The starting design was a 70-residue helical minibinder that laid its first and third helices against a helical patch on a DUF1018 domain-containing protein from Sphingobacteriaceae.

Target sequence: MIHSTKKQNAMIGYLLNRLKVDSETKEELIYTYSDGRTTHISQLTGTEAAAVIQMLVNGAKLPETAASRMRRKILSLAHELGWKTTEKNAAGKYKVDIKRVNNWCKQYGYLHKPLDEYTADELPRLVTQFENMYRKHLNAM

Starting binder: SPEVREFMRFLRNYLSPELRRMVAEFLANIAPGKIDELMMRIVRALHEHPDDSDEQLKERLKRIYEEVRQ

This is the structural model for those sequences.
Amino acid sequence: MIHSTKKQNAMIGYLLNRLKVDSETKEELIYTYSDGRTTHISQLTGTEAAAVIQMLVNGAKLPETAASRMRRKILSLAHELGWKTTEKNAAGKYKVDIKRVNNWCKQYGYLHKPLDEYTADELPRLVTQFENMYRKHLNAM
Amino acid sequence: SPEVREFMRFLRNYLSPELRRMVAEFLANIAPGKIDELMMRIVRALHEHPDDSDEQLKERLKRIYEEVRQ
Repeated sequence: MIHSTKKQNAMIGYLLNRLKVDSETKEELIYTYSDGRTTHISQLTGTEAAAVIQMLVNGAKLPETAASRMRRKILSLAHELGWKTTEKNAAGKYKVDIKRVNNWCKQYGYLHKPLDEYTADELPRLVTQFENMYRKHLNAM
Repeated sequence: SPEVREFMRFLRNYLSPELRRMVAEFLANIAPGKIDELMMRIVRALHEHPDDSDEQLKERLKRIYEEVRQ
């Protein structure tokens, strides 16, 4: 495994600051791009870091607050479904199982791609899909 | 400006002192409304060409400057 370089880490940090991404959204972004492995930029692989940079360079096309809110909604519902890791974070909370969320988005999401590849225009329908699955789960209990 | 200062600090991770001085001159001489475009074009080039030699990077930065200022 080849980790992200100091240059890539610096570029991600610069781009996040330029785009005024808050720390919670930053952690969610890194967690999503690492398929649930980490929230730390330096723990990304070189390939993952390159993907984050490419998205951030192109990211002026996304309304950050809307897309971030919709992604957070999906992650919150997944957490309520019990799609959680077995390890707690520093705040004592279980993290959402992002691998499972991404697998669902790829297999069942209407565009068949990971959560982080859905654009702000595409996310509302995905949120509706996930909410419907969540409701079916509750009704089957 | 605080945005240019932050960008120049970031460039310390990528550029030699000579190239940083060259970019500072570019930013000082370009129309204010094009500063943000110039900075983003440079960031994209650094991402897309991680294996550039200093001479290749120097020529690429000059080309970017000329393209943006037109």

From helix 1, Phe10 covered the target's Ala10, Met11 and Tyr14, with Glu6, Phe7, Asn13 and the binder's own Tyr14 around it. From helix 3, Met40, Val43, Arg44 and His47 lay along a mostly nonpolar strip that included the target's Met11, Leu15, Ile53 and Val57, while Asp36 formed a salt bridge to the target's Arg18. All structures and binding outcomes here were computed, and none was measured.

The first round changed phenylalanine 10 to methionine, and the complex was predicted to be less tight than with the starting design. Methionine reached the same Ala10, Met11 and Tyr14 on the target, so a flexible chain probably filled that space less well than a flat ring. Helix 3 also adjusted: Leu46 picked up the target's Met11, but His47 lost it, and Val43 lost the target's Leu15.

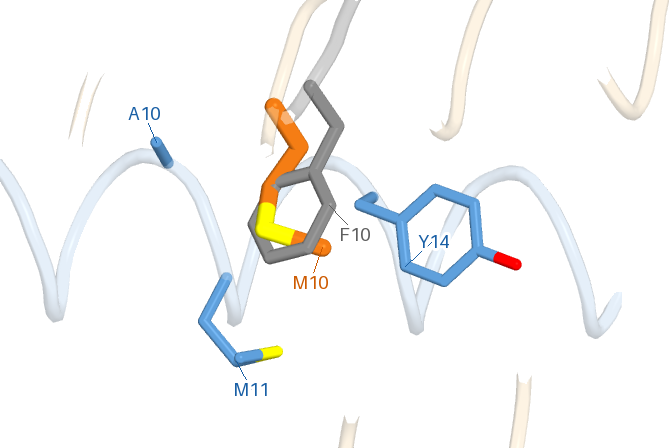
Phenylalanine 10 to methionine beside the target's Ala10, Met11 and Tyr14, with the old side chain gray, the new one orange and target residues blue. Throughout, dashed lines are the polar contacts of just the one model drawn; the text follows the consensus of the predictions, so the two can differ.

Valine 43 to leucine was evaluated next, and its predicted effect on binding was neutral. Valine, in the middle of helix 3, had touched the target's Met11, Tyr14 and Leu15, whereas leucine kept only Tyr14. The longer side chain was tolerated but offered no gain, and valine stayed.

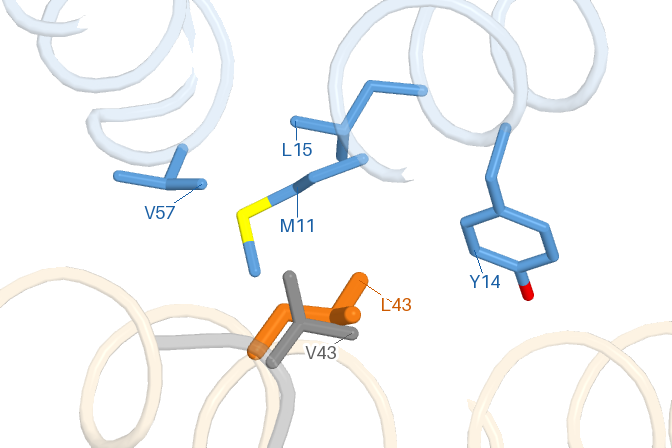
Valine 43 to leucine, with the target's Met11, Tyr14, Leu15 and Val57.

With the binder's tyrosine 14 changed to phenylalanine, predicted affinity was flat. The ring still rested against the target's Lys7 and Met11, but without a hydroxyl it could no longer hydrogen-bond to the Lys7 backbone. That bond apparently contributed little. The starting design remained the current lead.

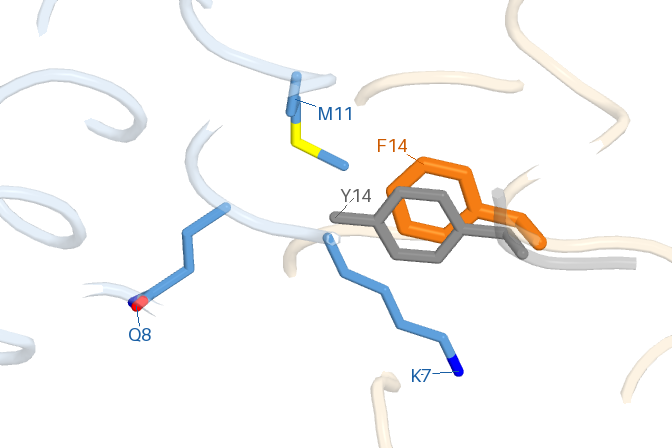
Tyrosine 14 to phenylalanine, with the target's Lys7, Gln8 and Met11.

Histidine 47 to leucine came out as a predicted improvement. Histidine had touched the target's Met11, Ala50 and Ile53 and hydrogen-bonded to its Gln54. Leucine kept just Met11 and Ile53, and the binder's Val43 slipped away from the target's Leu15. A likely reason for the gain is that a nonpolar side chain suits methionine and isoleucine neighbours better than an imidazole, which is costly to strip of water. This variant became the current lead.

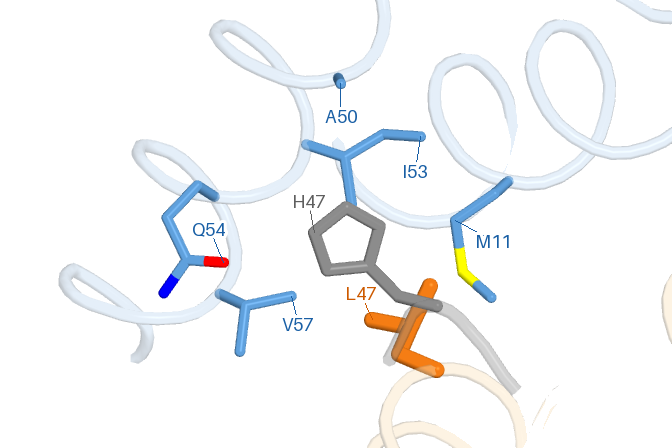
Histidine 47 to leucine, with the target's Met11, Ala50, Ile53, Gln54 and Val57.

The next round paired arginine 12 to glutamate with glutamine 70 to alanine, and predicted binding improved. Neither position, one in helix 1 and the other at the C-terminus, engaged the target consistently before or after, so the contacts did not explain the result. A more negative binder might suit a site bearing lysines and arginine, but that is conjecture, and the edits were not separated. Both joined Leu47 in the current lead.

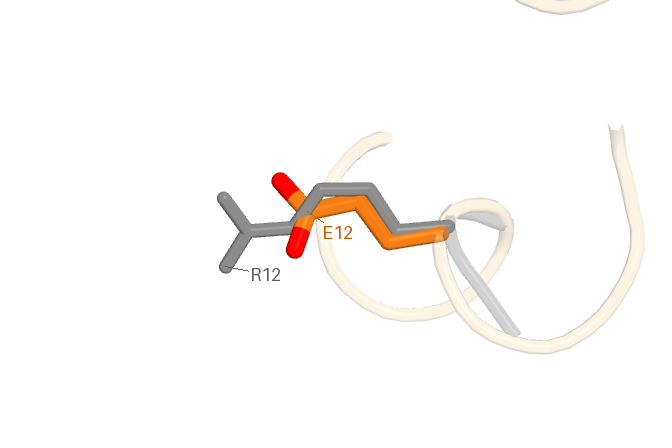
Arginine 12 to glutamate, with no target residue near enough to draw.

The binder carrying glutamate 3 to methionine and valine 43 to phenylalanine was predicted to underperform the current lead by a wide margin. Position 3 stayed clear of the target. Val43 by now touched only the target's Met11, and phenylalanine extended to Tyr14 and Leu15 as well, but the binder's Arg44 lost the target's Val57. The ring may have wedged the helices apart, although a cost from the other edit could not be excluded.

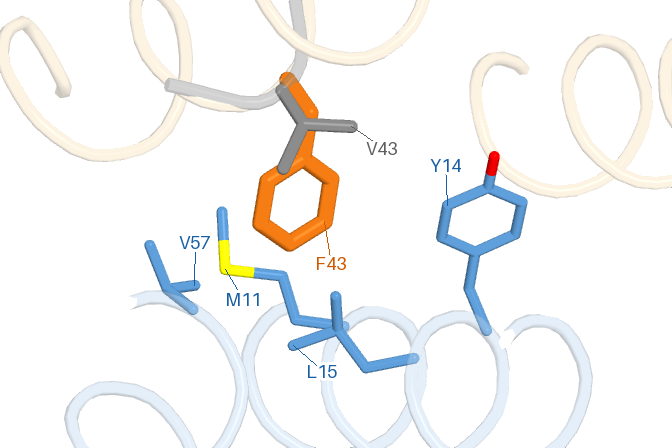
Valine 43 to phenylalanine, with the target's Met11, Tyr14, Leu15 and Val57.

After the binder's tyrosine 14 was changed to methionine, the modelled complex was less tight than the current lead's. Methionine still met the target's Lys7 but gave up both the backbone hydrogen bond and the contact with Met11, and Arg44 again left the target's Val57. Since phenylalanine had shed the same hydrogen bond harmlessly, the aromatic ring and its reach to Met11 seemed to be what mattered.

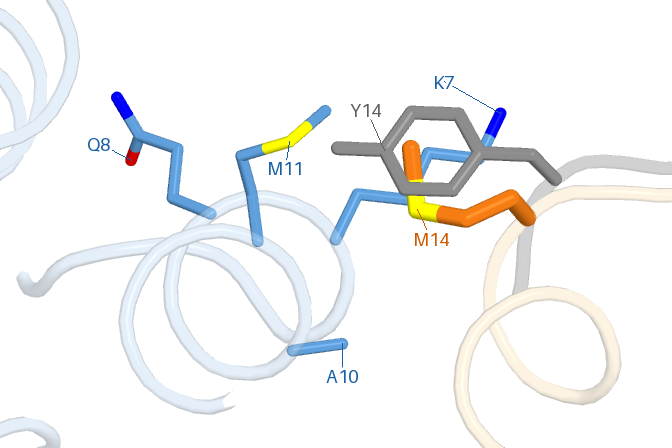
Tyrosine 14 to methionine, with the target's Lys7, Gln8, Ala10 and Met11.

Glutamate 55 to aspartate and arginine 69 to alanine were assessed together, and the computed verdict was neutral. Both sat in helix 4, away from the interface in either form. Removing a positive charge here brought no evident benefit, and the pair was not kept.

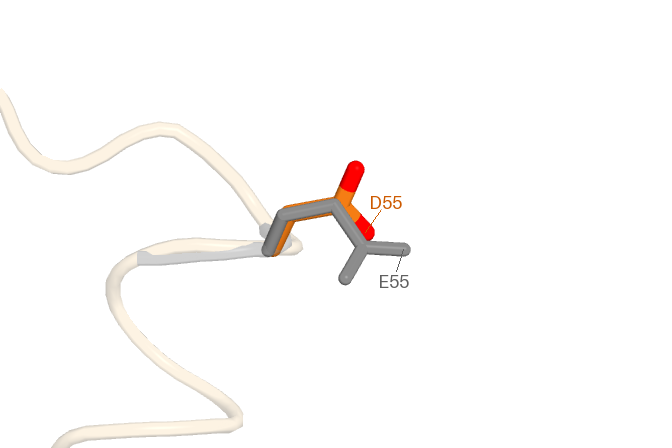
Glutamate 55 to aspartate, with no target residue within drawing range.

For phenylalanine 7 to leucine combined with valine 43 to isoleucine, predicted affinity fell sharply. In the current lead, Phe7 leaned against the target's Tyr14 and Val43 against its Met11. The variant could not be placed on the target reliably, so there were no new contacts to interpret, and this round alone could not apportion the loss.

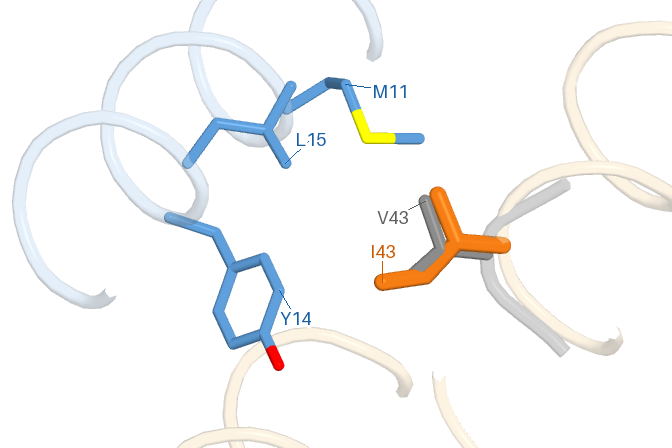
Valine 43 to isoleucine, with the target's Met11, Tyr14 and Leu15.

Phenylalanine 7 to leucine on its own amounted to a large predicted setback. Leucine still touched the target's Tyr14, so the mere presence of a contact was not enough. The phenyl ring may have offered the tyrosine a better surface, or helped to brace the binder's helices. This edit was sufficient for a loss like that of the previous round, which left the effect of isoleucine at 43 unknown.

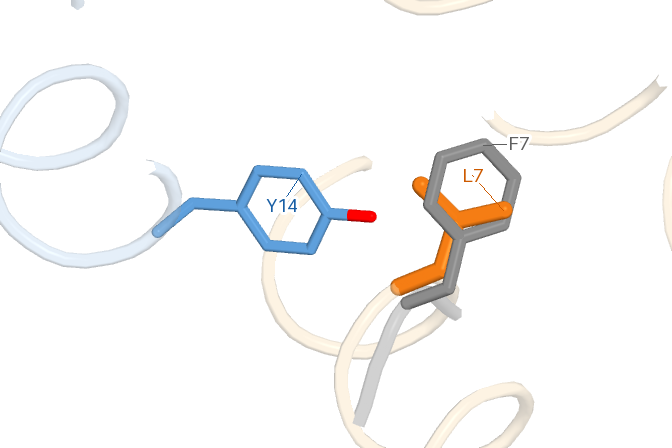
Phenylalanine 7 to leucine beside the target's Tyr14, with the old binder superimposed on the new pose.

Then came glutamate 3 to alanine with phenylalanine 10 to serine, and predicted binding worsened greatly. No trustworthy docked arrangement emerged. Glu3 had made no lasting contact, whereas Phe10 had spanned the target's Ala10, Met11 and Tyr14. Putting a small polar group at that nonpolar centre was the likelier cause, though it was not tested alone.

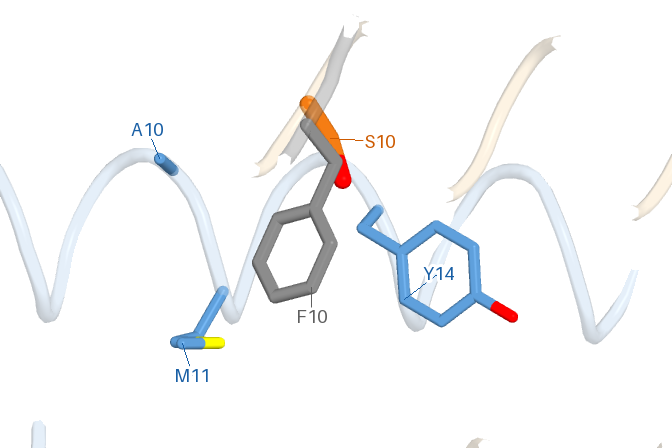
Phenylalanine 10 to serine, with the target's Ala10, Met11 and Tyr14.

The binder with leucine 47 changed to isoleucine was expected to match the current lead. Isoleucine met the same Met11 and Ile53 on the target, suggesting that this spot accepted an aliphatic group of that size with either branching pattern. Leucine was retained.

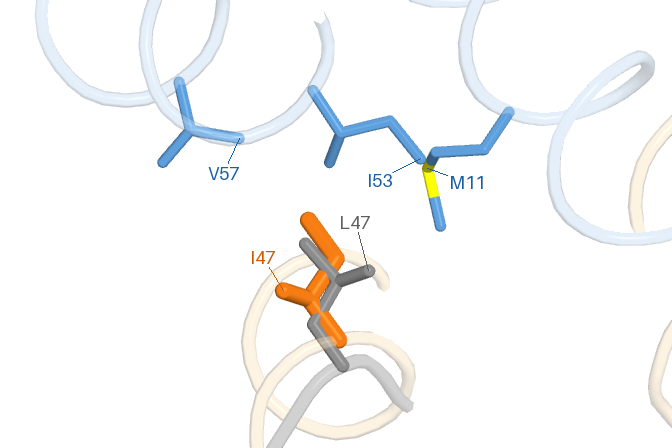
Leucine 47 to isoleucine, with the target's Met11, Ile53 and Val57.

With methionine 40 to glutamine and valine 43 to leucine, the complex was predicted to be far weaker. Methionine had lain along the target's Arg18, and glutamine found no stable partner. Leu43 touched the target's Met11 and Tyr14, but the binder lost both Asp36's salt bridge to Arg18 and Arg44's contact with Val57. Leucine at 43 had been neutral in the starting design, which cast suspicion on the polar glutamine, although the background had since changed.

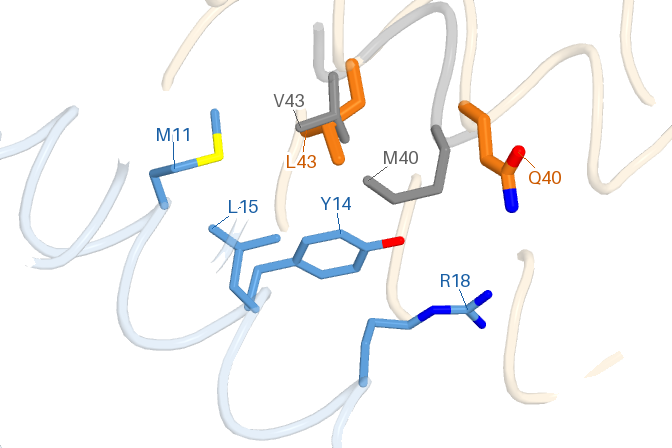
Valine 43 to leucine and methionine 40 to glutamine, with the target's Met11, Tyr14, Leu15 and Arg18.

Alanine 31 to glutamate was examined next, and the prediction was neutral. This loop position lay off the interface with either side chain, so added negative charge was evidently no general route to improvement. Arg44 lost the target's Val57 here too, a hint that this contact's disappearance need not explain the setbacks elsewhere. The edit was left out.

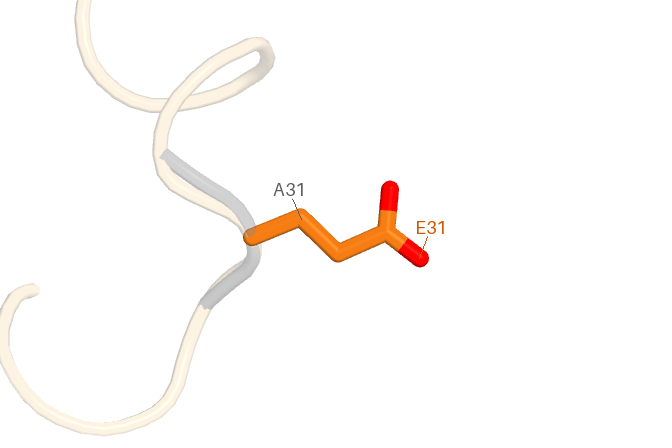
Alanine 31 to glutamate, with the old binder overlaid on the new pose and no target residue close enough to show.

For asparagine 13 to glutamine together with leucine 47 to methionine, computed affinity was well down. Position 13 kept its contact with the target's Ala10, and methionine added the target's Gln54 and Val57 to Met11 and Ile53. The contacts gave no clear reason for the drop. Both side chains were longer and more flexible, and either could have disturbed the fit.

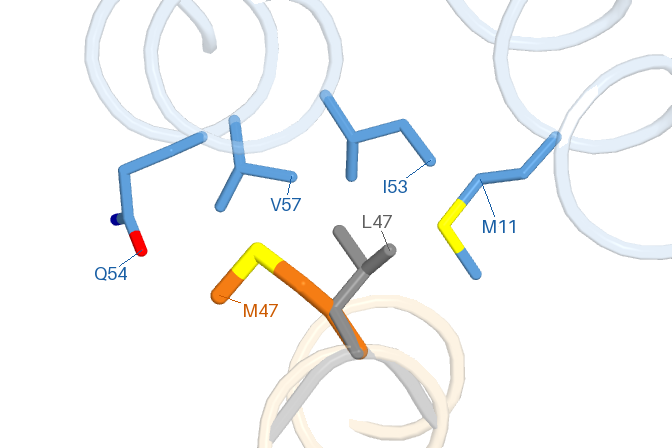
Leucine 47 to methionine, with the target's Met11, Ile53, Gln54 and Val57 and the old binder superimposed on the new pose.

Phenylalanine 10 to valine plus the binder's tyrosine 14 to phenylalanine added up to a predicted setback. Valine reached the target's Ala10 and Tyr14 but fell short of Met11. Phe14 behaved as before, keeping the target's Lys7 and Met11 without the hydrogen bond. Because that edit had been neutral in the starting design, the smaller residue at 10 was the more probable cause, in keeping with the other replacements of that ring.

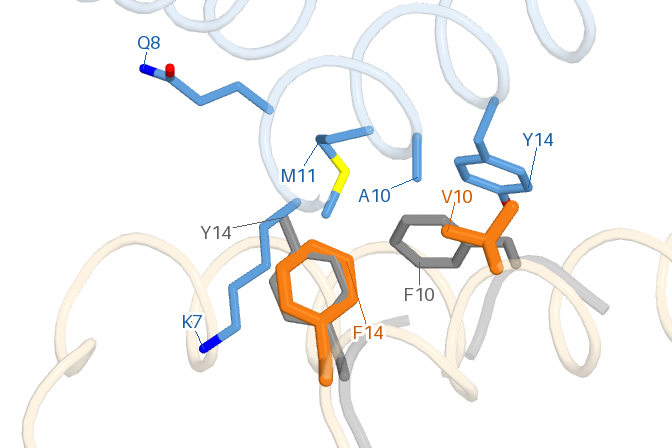
Phenylalanine 10 to valine and tyrosine 14 to phenylalanine, with the target's Lys7, Gln8, Ala10, Met11 and Tyr14.

When aspartate 36 was changed to alanine, binding was predicted to worsen. The salt bridge to the target's Arg18 disappeared, and alanine made no contact in its place. As a single edit, this gave good grounds to think that the charge pair helped to secure that end of helix 3.

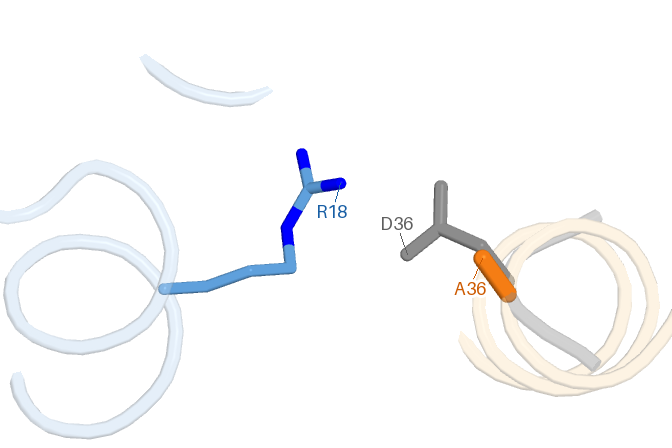
Aspartate 36 to alanine, with the target's Arg18.

The binder with aspartate 36 to asparagine and valine 43 to alanine was predicted to fall far short of the current lead. Uncharged asparagine only grazed the target's Arg18, alanine scarcely reached its Met11 and Tyr14, and Arg44 lost the target's Val57. The drop exceeded that for alanine at 36, which would fit a cavity at 43 compounding the lost salt bridge, but the two edits were not resolved separately.

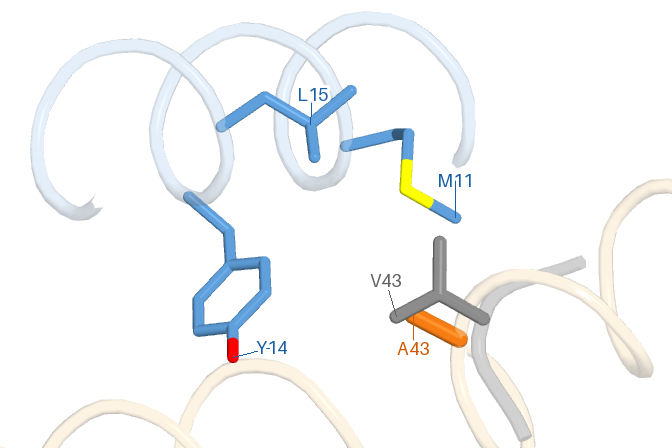
Valine 43 to alanine, with the target's Met11, Tyr14 and Leu15.

The best design overall therefore carried histidine 47 to leucine, arginine 12 to glutamate and glutamine 70 to alanine. It was predicted to bind far better than the starting design, with a confidently modelled interface.

Final binder: SPEVREFMRFLENYLSPELRRMVAEFLANIAPGKIDELMMRIVRALLEHPDDSDEQLKERLKRIYEEVRA

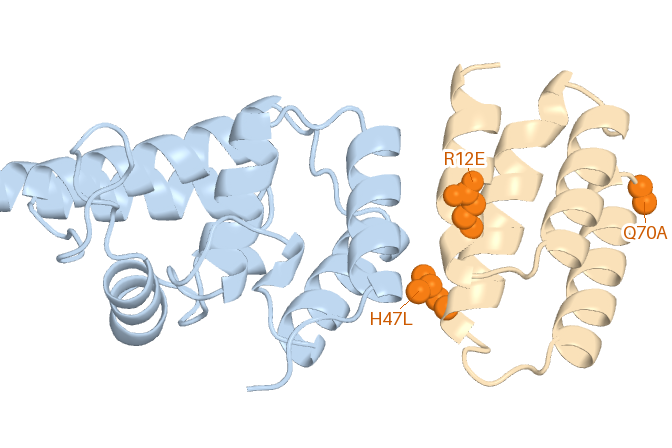
The whole final complex, with the target pale blue, the binder pale orange and side chains that differ from the start as orange spheres.

The predictions favored a binder that covered the target's Met11 and Tyr14 with well-fitted nonpolar side chains. On helix 1 that meant phenylalanine at 7 and 10 and an aromatic ring at 14, whose hydroxyl was dispensable. On helix 3 it meant leucine or isoleucine at 47, facing the target's Met11 and Ile53, and a modest aliphatic residue such as valine at 43. The target's Arg18 was best served by aspartate at 36, probably supported by methionine at 40. Glu12 and Ala70 helped as a pair, for reasons the contacts did not reveal.

The predictions argued against trading the helix 1 rings for smaller or more flexible side chains and against removing the charge at 36. Less certainly, since these edits came in pairs, they disfavored a polar residue at 40, a very large or very small one at 43, and longer chains at 13 and 47. Touching more of the target was no guide in itself, and the fit and chemistry of each side chain appeared to count for more.